Interviewer: What is the target?

Designer: It is a Eubacteriales protein containing the DNA-binding domain of methylated-DNA-[protein]-cysteine S-methyltransferase. The binder is a nanobody, numbered sequentially along its chain. All structures and binding effects here are computed, not measured.

Interviewer: The target sequence is: MEKEYSQLTIDILSAIRRVPSGKVASYGAVAAAAGHPRGARMVVRVLHSLSKKEGLPWYRIVNVKGEIVLSGSGEMEQILLLKKEGVRFVSENRVEKSYFYDFK

The starting nanobody is: QVQLQESGGGLVQAGGSLRLSCAASGIDISDYAAAWYRQTPGKQRERIAIILRSGTTLYVDSVKGRFTISRDDAKNTMYLQMNSLIPEDTAVYYCNLSTDFFGYSEEFWGRGTQVTVSS

The two are predicted to dock like this:
């Protein structure tokens, strides 16, 4: 057994991976899609801890307003990666609402 | 425990070149954005070049085309190649590693190395 993740973690990983290229999702929407609607903070922890190890599309996750919450180099990188996927911004750090993915 | 050590600074004639190195220990540079800053007396430290984790590089206009930032993750070292130097490039140069990633941020600085460009 090379990896032992909790079921909560597995569900969150799966939900994050469902967000397709050119779309974004909020932390709360990911948590809800994972079956844990109050688990937005666990989504943040999974993104922090597992993004590199699991190759997650971490940059597709934004807040409910479409804002990037990272700063500095993290903000720069997330903006560049989203723009590379064709995502448009209404301000320097806020994605147009039409880019939100509907998990349903 | 984390240490960044710059080397390669010194005195150079205008039109010359220098290569700065920044060796990291206690940290894996591949997890960070790497940058070079410079500072002249009485002024704020200015970021002049950055290389993001993706490999994308960004430069201020005053050094574009003359300076090249790079890194070698296997040697845990980043570099600044400085060509066509002018007296206005005289400054203390600092290497920097930074991250801000989902509620977690870290920033580390080197001690600085003096570059002096004589006319």
């Amino acid at each position: 057994m090379e990896k032992e993740y909790s079921q909560l973690t597995i569900d969150i990983l799966s939900a994050i991976r469902r967000v397709p290229s050119g779309k974004v999702a909020s932390y709360g929407a990911v948590a809800a899609a994972a079956g844990h609607p109050r688990g937005a903070r666990m989504v943040v922890r999974v993104l922090h801890s597992l993004s590199k190890k699991e190759g997650l599309p971490w940059y597709r996750i934004v807040n409910v307003k479409g804002e990037i919450v990272l700063s500095g180099s993290g903000e720069m990188e997330q903006i560049l990666l989203l723009k590379k996927e064709g995502v448009r911004f209404v301000s320097e750090n806020r994605v147009e609402k039409s880019y939100f993915y509907d998990f349903k | 425990q984390v240490q960044l050590q710059e080397s390669g600074g010194g005195l150079v004639q205008a039109g010359g070149s220098l290569r700065l190195s920044c060796a990291a220990s206690g940290i894996d540079i591949s997890d960070y954005a790497a940058a070079w800053y410079r500072q002249t007396p009485g002024k704020q430290r200015e970021r002049i070049a950055i290389i993001l984790r993706s490999g994308t590089t960004l430069y201020v206009d005053s050094v574009k085309g003359r300076f090249t930032i790079s890194r070698d993750d296997a040697k845990n070292t980043m570099y600044l190649q400085m060509n066509s130097l002018i007296p206005e490039d005289t400054a203390v140069y600092y290497c920097n590693l930074s991250t801000d990633f989902f509620g977690y941020s870290e920033e580390f600085w080197g001690r600085g190395t003096q570059v002096t460009v004589s006319s």

Where is the site?

Designer: It spans the target's helical residues around H48 and W58, a loop around S71, and a helix bearing M76, E77 and L80. The nanobody's CDR3 meets H48, W58 and the loop, CDR2 meets the M76 helix, and CDR1 reaches the target's K52.

Interviewer: What happens with F101V, F102M and Y104L in CDR3?

Designer: That design scores far below the start. The original rings lie against the target's H48, with F101 and F102 also touching W58. Without them no reliable pose emerges, suggesting aromatic bulk matters somewhere here.

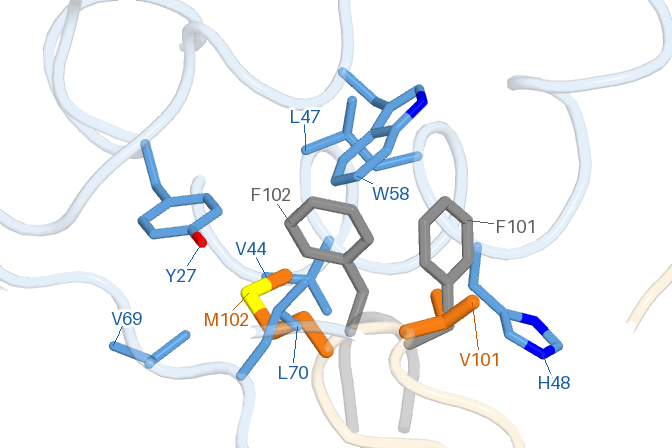
F102M and F101V, overlaid on the earlier pose near target H48 and W58, with old side chains gray, new ones orange and target residues blue. In every panel, a dashed line is a polar contact in that particular model; the text goes by what most predictions agree on, which may be fewer bonds.

Interviewer: And Y104T alone?

Designer: It is predicted to improve binding and becomes the running best. Tyrosine rests against the target's H48, whereas threonine hydrogen-bonds to it. That apparently outweighs losing the bond from binder S30 to target K52.

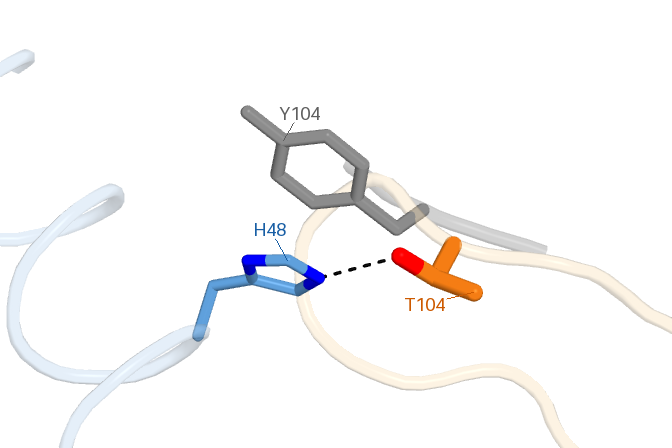
Y104T beside target H48.

Interviewer: What does D100N do in CDR3?

Designer: It scores far below the running best. Aspartate hydrogen-bonds to the target's S71, while asparagine yields no dependable pose. Their shapes are similar, so the negative charge may matter.

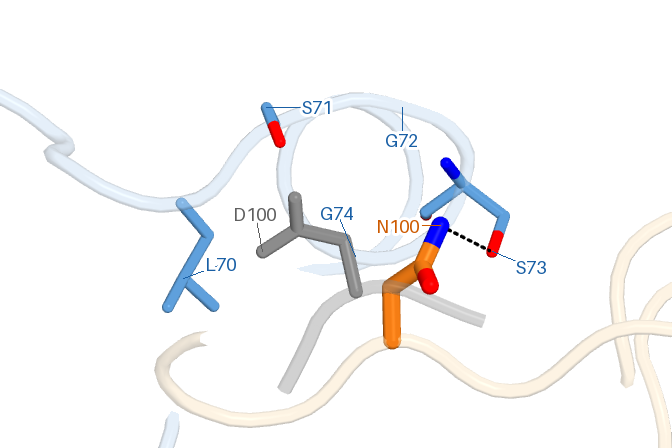
D100N beside target L70 through G74.

Interviewer: How about L52F in CDR2?

Designer: This one scores above the running best and replaces it. Leucine touches the target's M76 and E77, and phenylalanine extends to S73 and L80, plausibly covering the helix better. Binder L58 now meets L80 too, and S30 regains its bond.

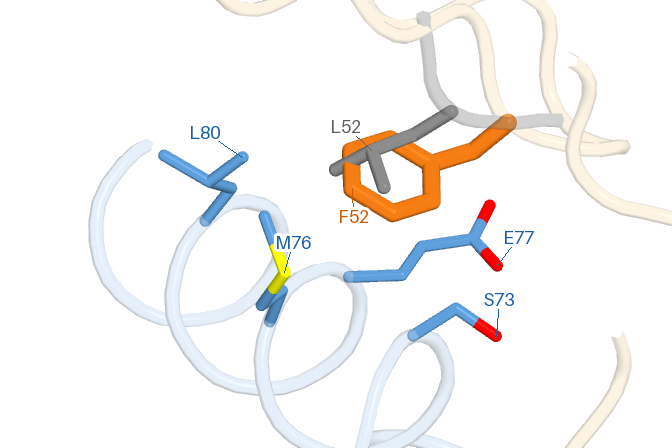
L52F with target S73, M76, E77 and L80.

Interviewer: Suppose I50L and F52W in CDR2 come with F102L?

Designer: They are predicted to impair binding greatly. Binder I50 only grazes the target, but F52 covers the M76 helix and F102 nestles among Y27, V44, L47, H48, W58 and L70. The variant has no trustworthy pose, and no single edit can be blamed.

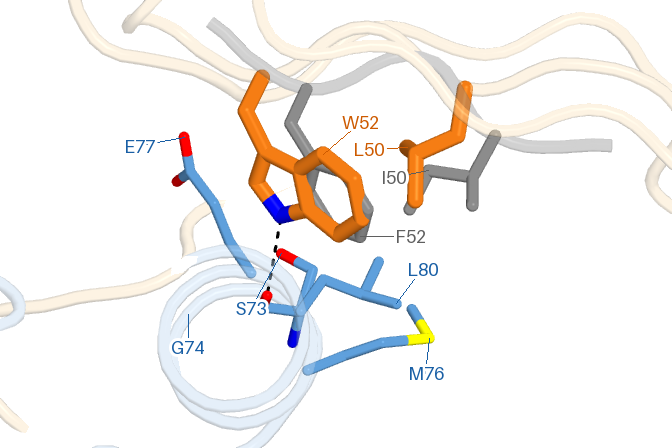
F52W and I50L near target M76, E77 and L80.

Interviewer: What about L58Q in CDR2, with D100N and F101P?

Designer: The design lands far below the running best, without a reliable pose. Binder L58's nonpolar contact with target L80 and F101's ring against H48 and W58 are both at stake, though D100N might suffice to explain it.

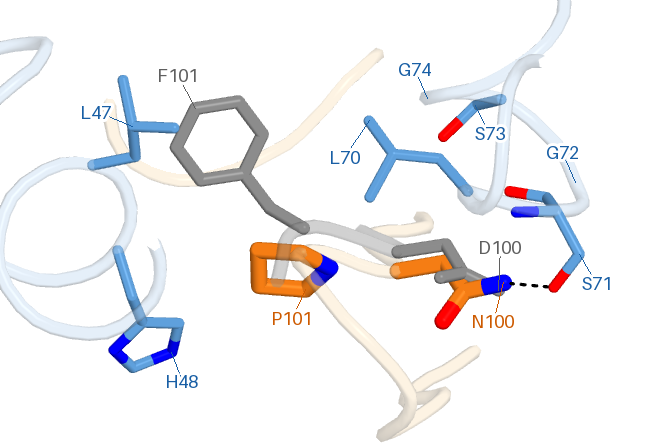
D100N and F101P near target H48 and S71.

Interviewer: How does F102Y fare?

Designer: It is predicted to improve binding, and it carries forward. The ring keeps most of its target neighbors, apart from W58, and adds a hydrogen bond to Y27, which probably suits the new hydroxyl. Binder D100 shifts its bonding from target S71 to S73, and F101 reaches L70.

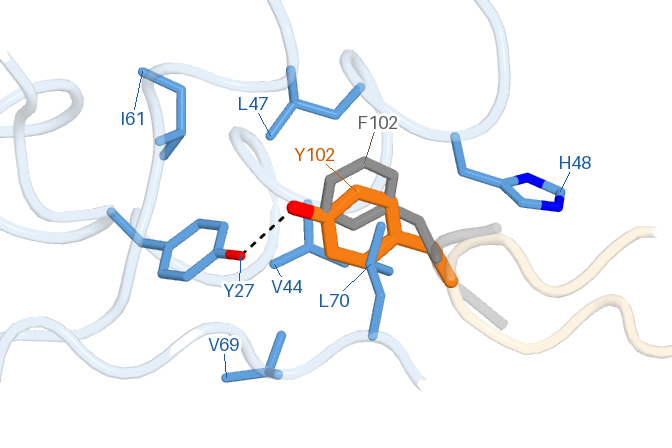
F102Y among target Y27, V44, L47, H48 and L70.

Interviewer: And L58F, D100N and Y102L together?

Designer: They score far below the running best. Leucine at 102 loses the target's Y27, and binder F58 touches M76 instead of L80. N100 keeps aspartate's contacts, so any cost there may lie in charge. The effects cannot be separated.

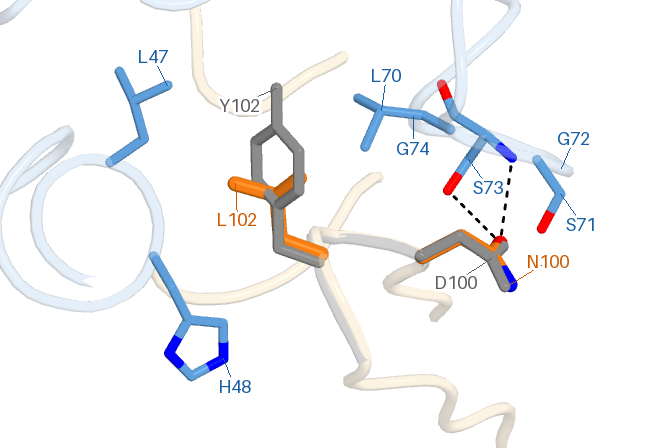
Y102L and D100N near target L47, H48 and S73.

Interviewer: What comes of S98R, F101H and Y102D in CDR3?

Designer: Predicted binding is severely impaired, and the pose becomes uncertain. Binder S98 only brushes target S73, but the other edits put polar groups where rings meet H48 and L70. Burying aspartate among nonpolar residues is plausibly costly.

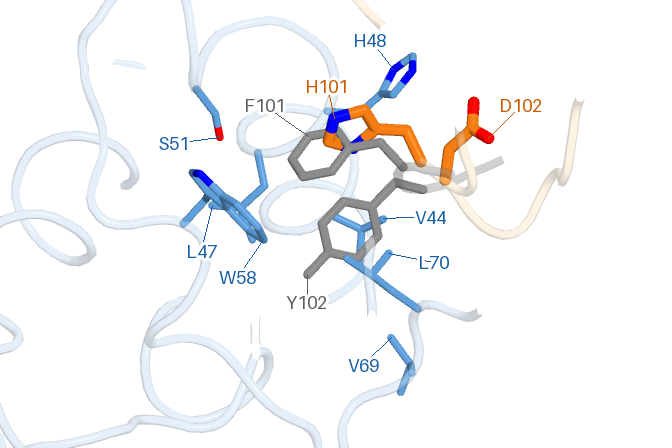
Y102D and F101H near target L47, H48, W58 and L70.

Interviewer: Does D28T in CDR1 change anything?

Designer: It scores about level with the running best, which stays. Neither side chain makes a lasting target contact.

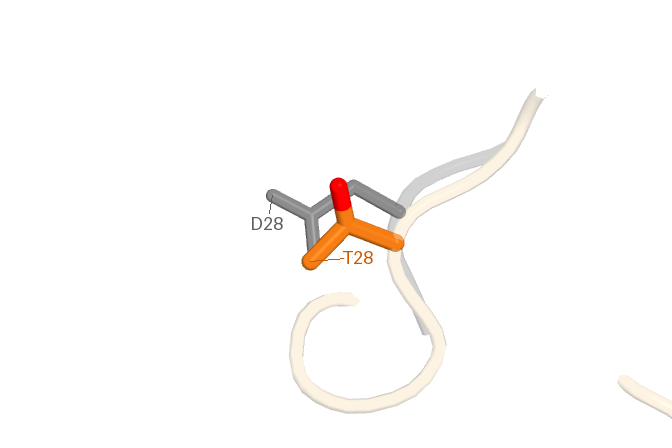
D28T, with no target residue close enough to draw.

Interviewer: What about R53W and T56A in CDR2, plus T99K in CDR3?

Designer: The combination scores above the running best and takes over. Arginine hardly reaches the target's E77 by this stage, while tryptophan hydrogen-bonds to it and lies against K52 and W58. Alanine keeps the L80 contact, and position 99 still skims S73. Binder S98 gains a bond to S73, and S30 a backbone bond to K52. Tryptophan is a plausible contributor, but its effect is not isolated.

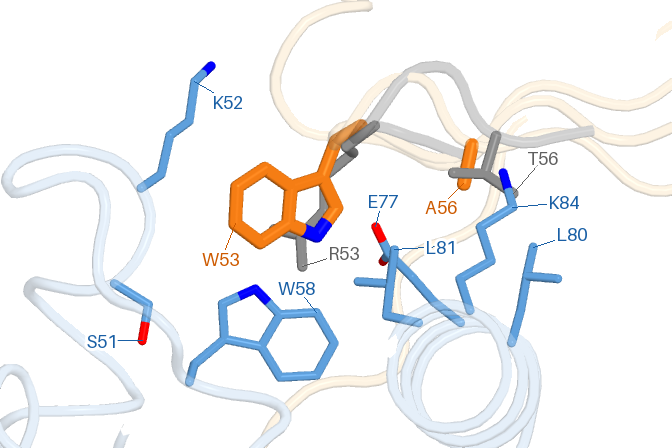
R53W and T56A near target K52, W58, E77 and L80.

Interviewer: How does D100S do?

Designer: It is predicted to impair binding. Aspartate bonds to both the side chain and backbone of the target's S73. Serine bonds to S71 instead, and binder S98 also loses S73. Since S73 begins a helix, where negative charge is often favorable, aspartate may suit it especially well.

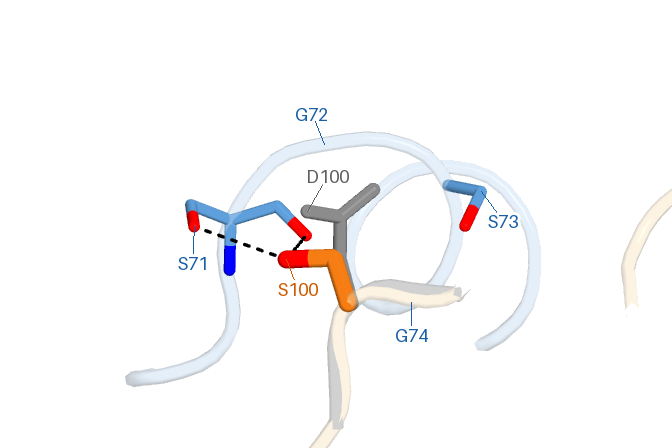
D100S beside target S71, G72, S73 and G74.

Interviewer: And F101Y?

Designer: It scores far below the running best. The ring still touches the target's H48, W58 and L70, and gains hydrogen bonds to S51 and the L47 backbone. Those contacts don't explain the drop; perhaps the hydroxyl crowds the site or is costly to bury.

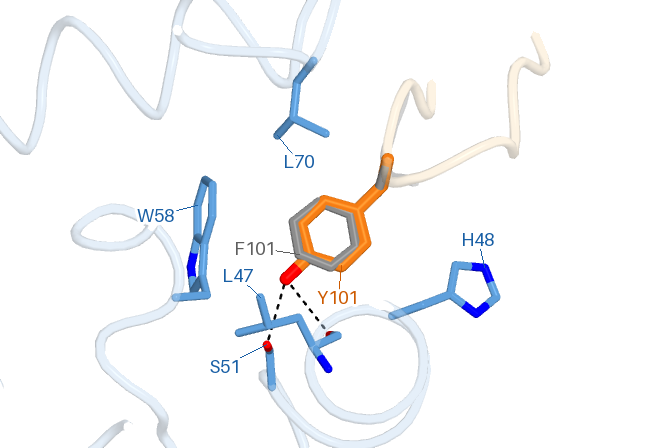
F101Y among target L47, H48, S51, W58 and L70.

Interviewer: What if S54Y and T57I in CDR2 join D100L?

Designer: The prediction is greatly impaired binding, with no dependable pose. Binder S54 bonds to target E77, and T57 merely brushes L80. Leucine cannot reproduce D100's side-chain bonds, a likely but unisolated cause.

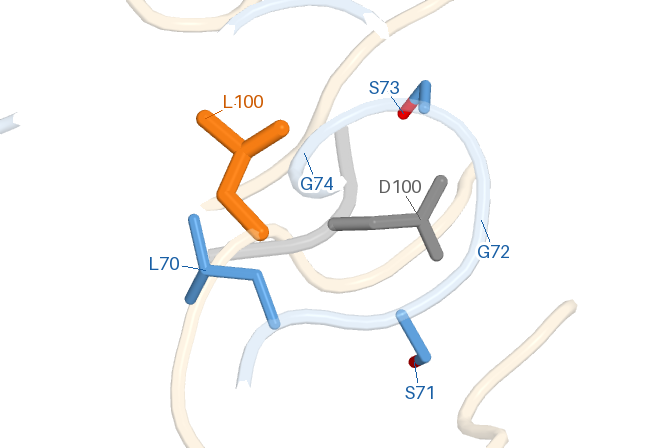
D100L beside target L70 through G74.

Interviewer: What does reverting with T104Y do?

Designer: That design scores below the running best. Threonine's hydrogen bond to the target's H48 gives way to a glancing contact, consistent with the earlier preference for a small polar residue.

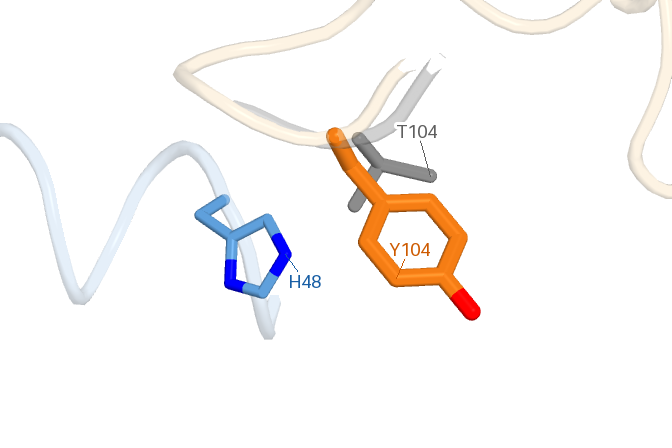
T104Y beside target H48.

Interviewer: How about L58Y, D100L and F101L?

Designer: Together they fall far below the running best and leave the pose unresolved. They alter the binder's contact with target L80, remove the carboxylate at S73 and take a ring away from W58. Any of these could contribute.

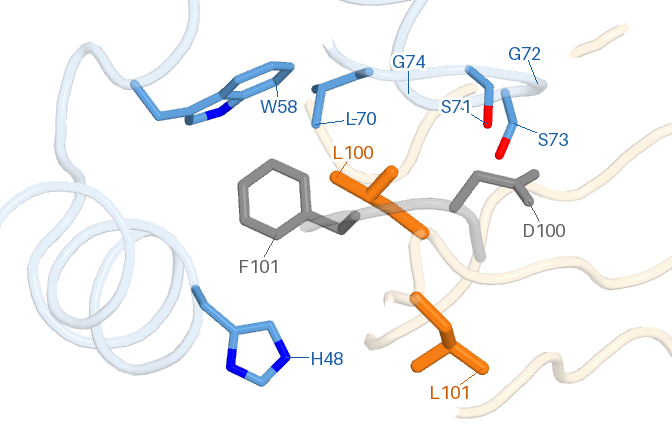
D100L and F101L, overlaid on the earlier pose near target H48, W58 and S73.

Interviewer: And Y102W?

Designer: It is predicted to impair binding. Tryptophan keeps the bond to the target's Y27 and adds contact with W58, but binder F101 loses L70. The larger ring may disturb its neighbor.

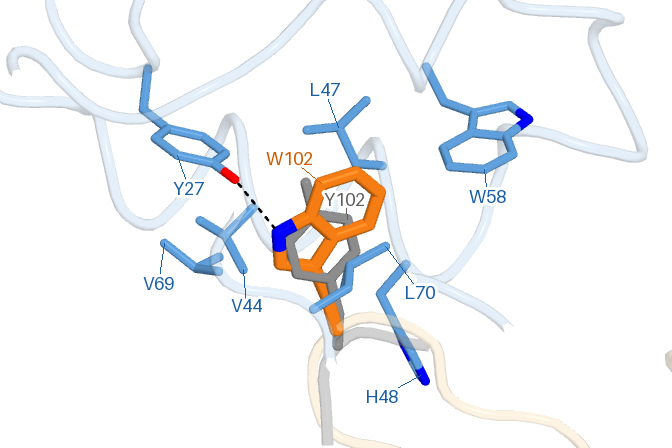
Y102W among target Y27, L47, H48, W58 and L70.

Interviewer: Which design is best overall?

Designer: The one carrying L52F, R53W, T56A, T99K, F102Y and Y104T. It scores far above the start, with a confidently predicted interface.

Its sequence is: QVQLQESGGGLVQAGGSLRLSCAASGIDISDYAAAWYRQTPGKQRERIAIIFWSGATLYVDSVKGRFTISRDDAKNTMYLQMNSLIPEDTAVYYCNLSKDFYGTSEEFWGRGTQVTVSS

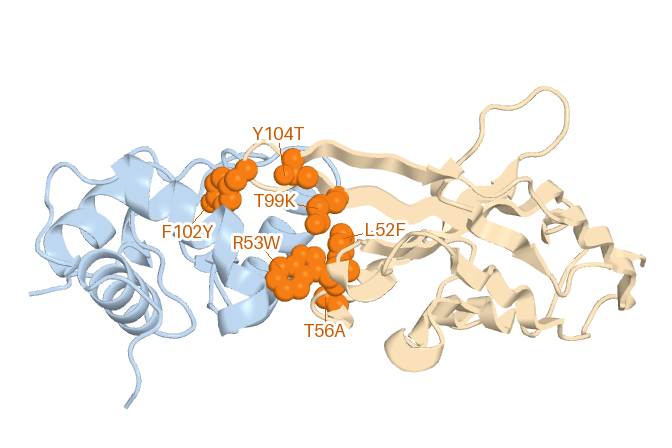
The final complex, with the target pale blue, the binder pale orange and side chains that differ from the start as orange spheres.

Interviewer: So what does this target want from a binder?

Designer: In CDR3, the predictions favor aspartate at 100 against the target's S71 to G74, phenylalanine at 101 against H48, W58 and L70, tyrosine at 102 bonding to Y27, and threonine at 104 bonding to H48. In CDR2, they favor phenylalanine at 52 across the M76 helix and, less certainly, tryptophan at 53. Binder S54 bonds to target E77, L58 touches L80, and S30 and D31 hold K52, though none is tested alone.

The predictions argue against removing the charge at 100, adding a hydroxyl at 101, enlarging 102 to tryptophan or putting tyrosine at 104. Ring choice appears specific to each position: the same added hydroxyl is favored at 102 and strongly disfavored next door.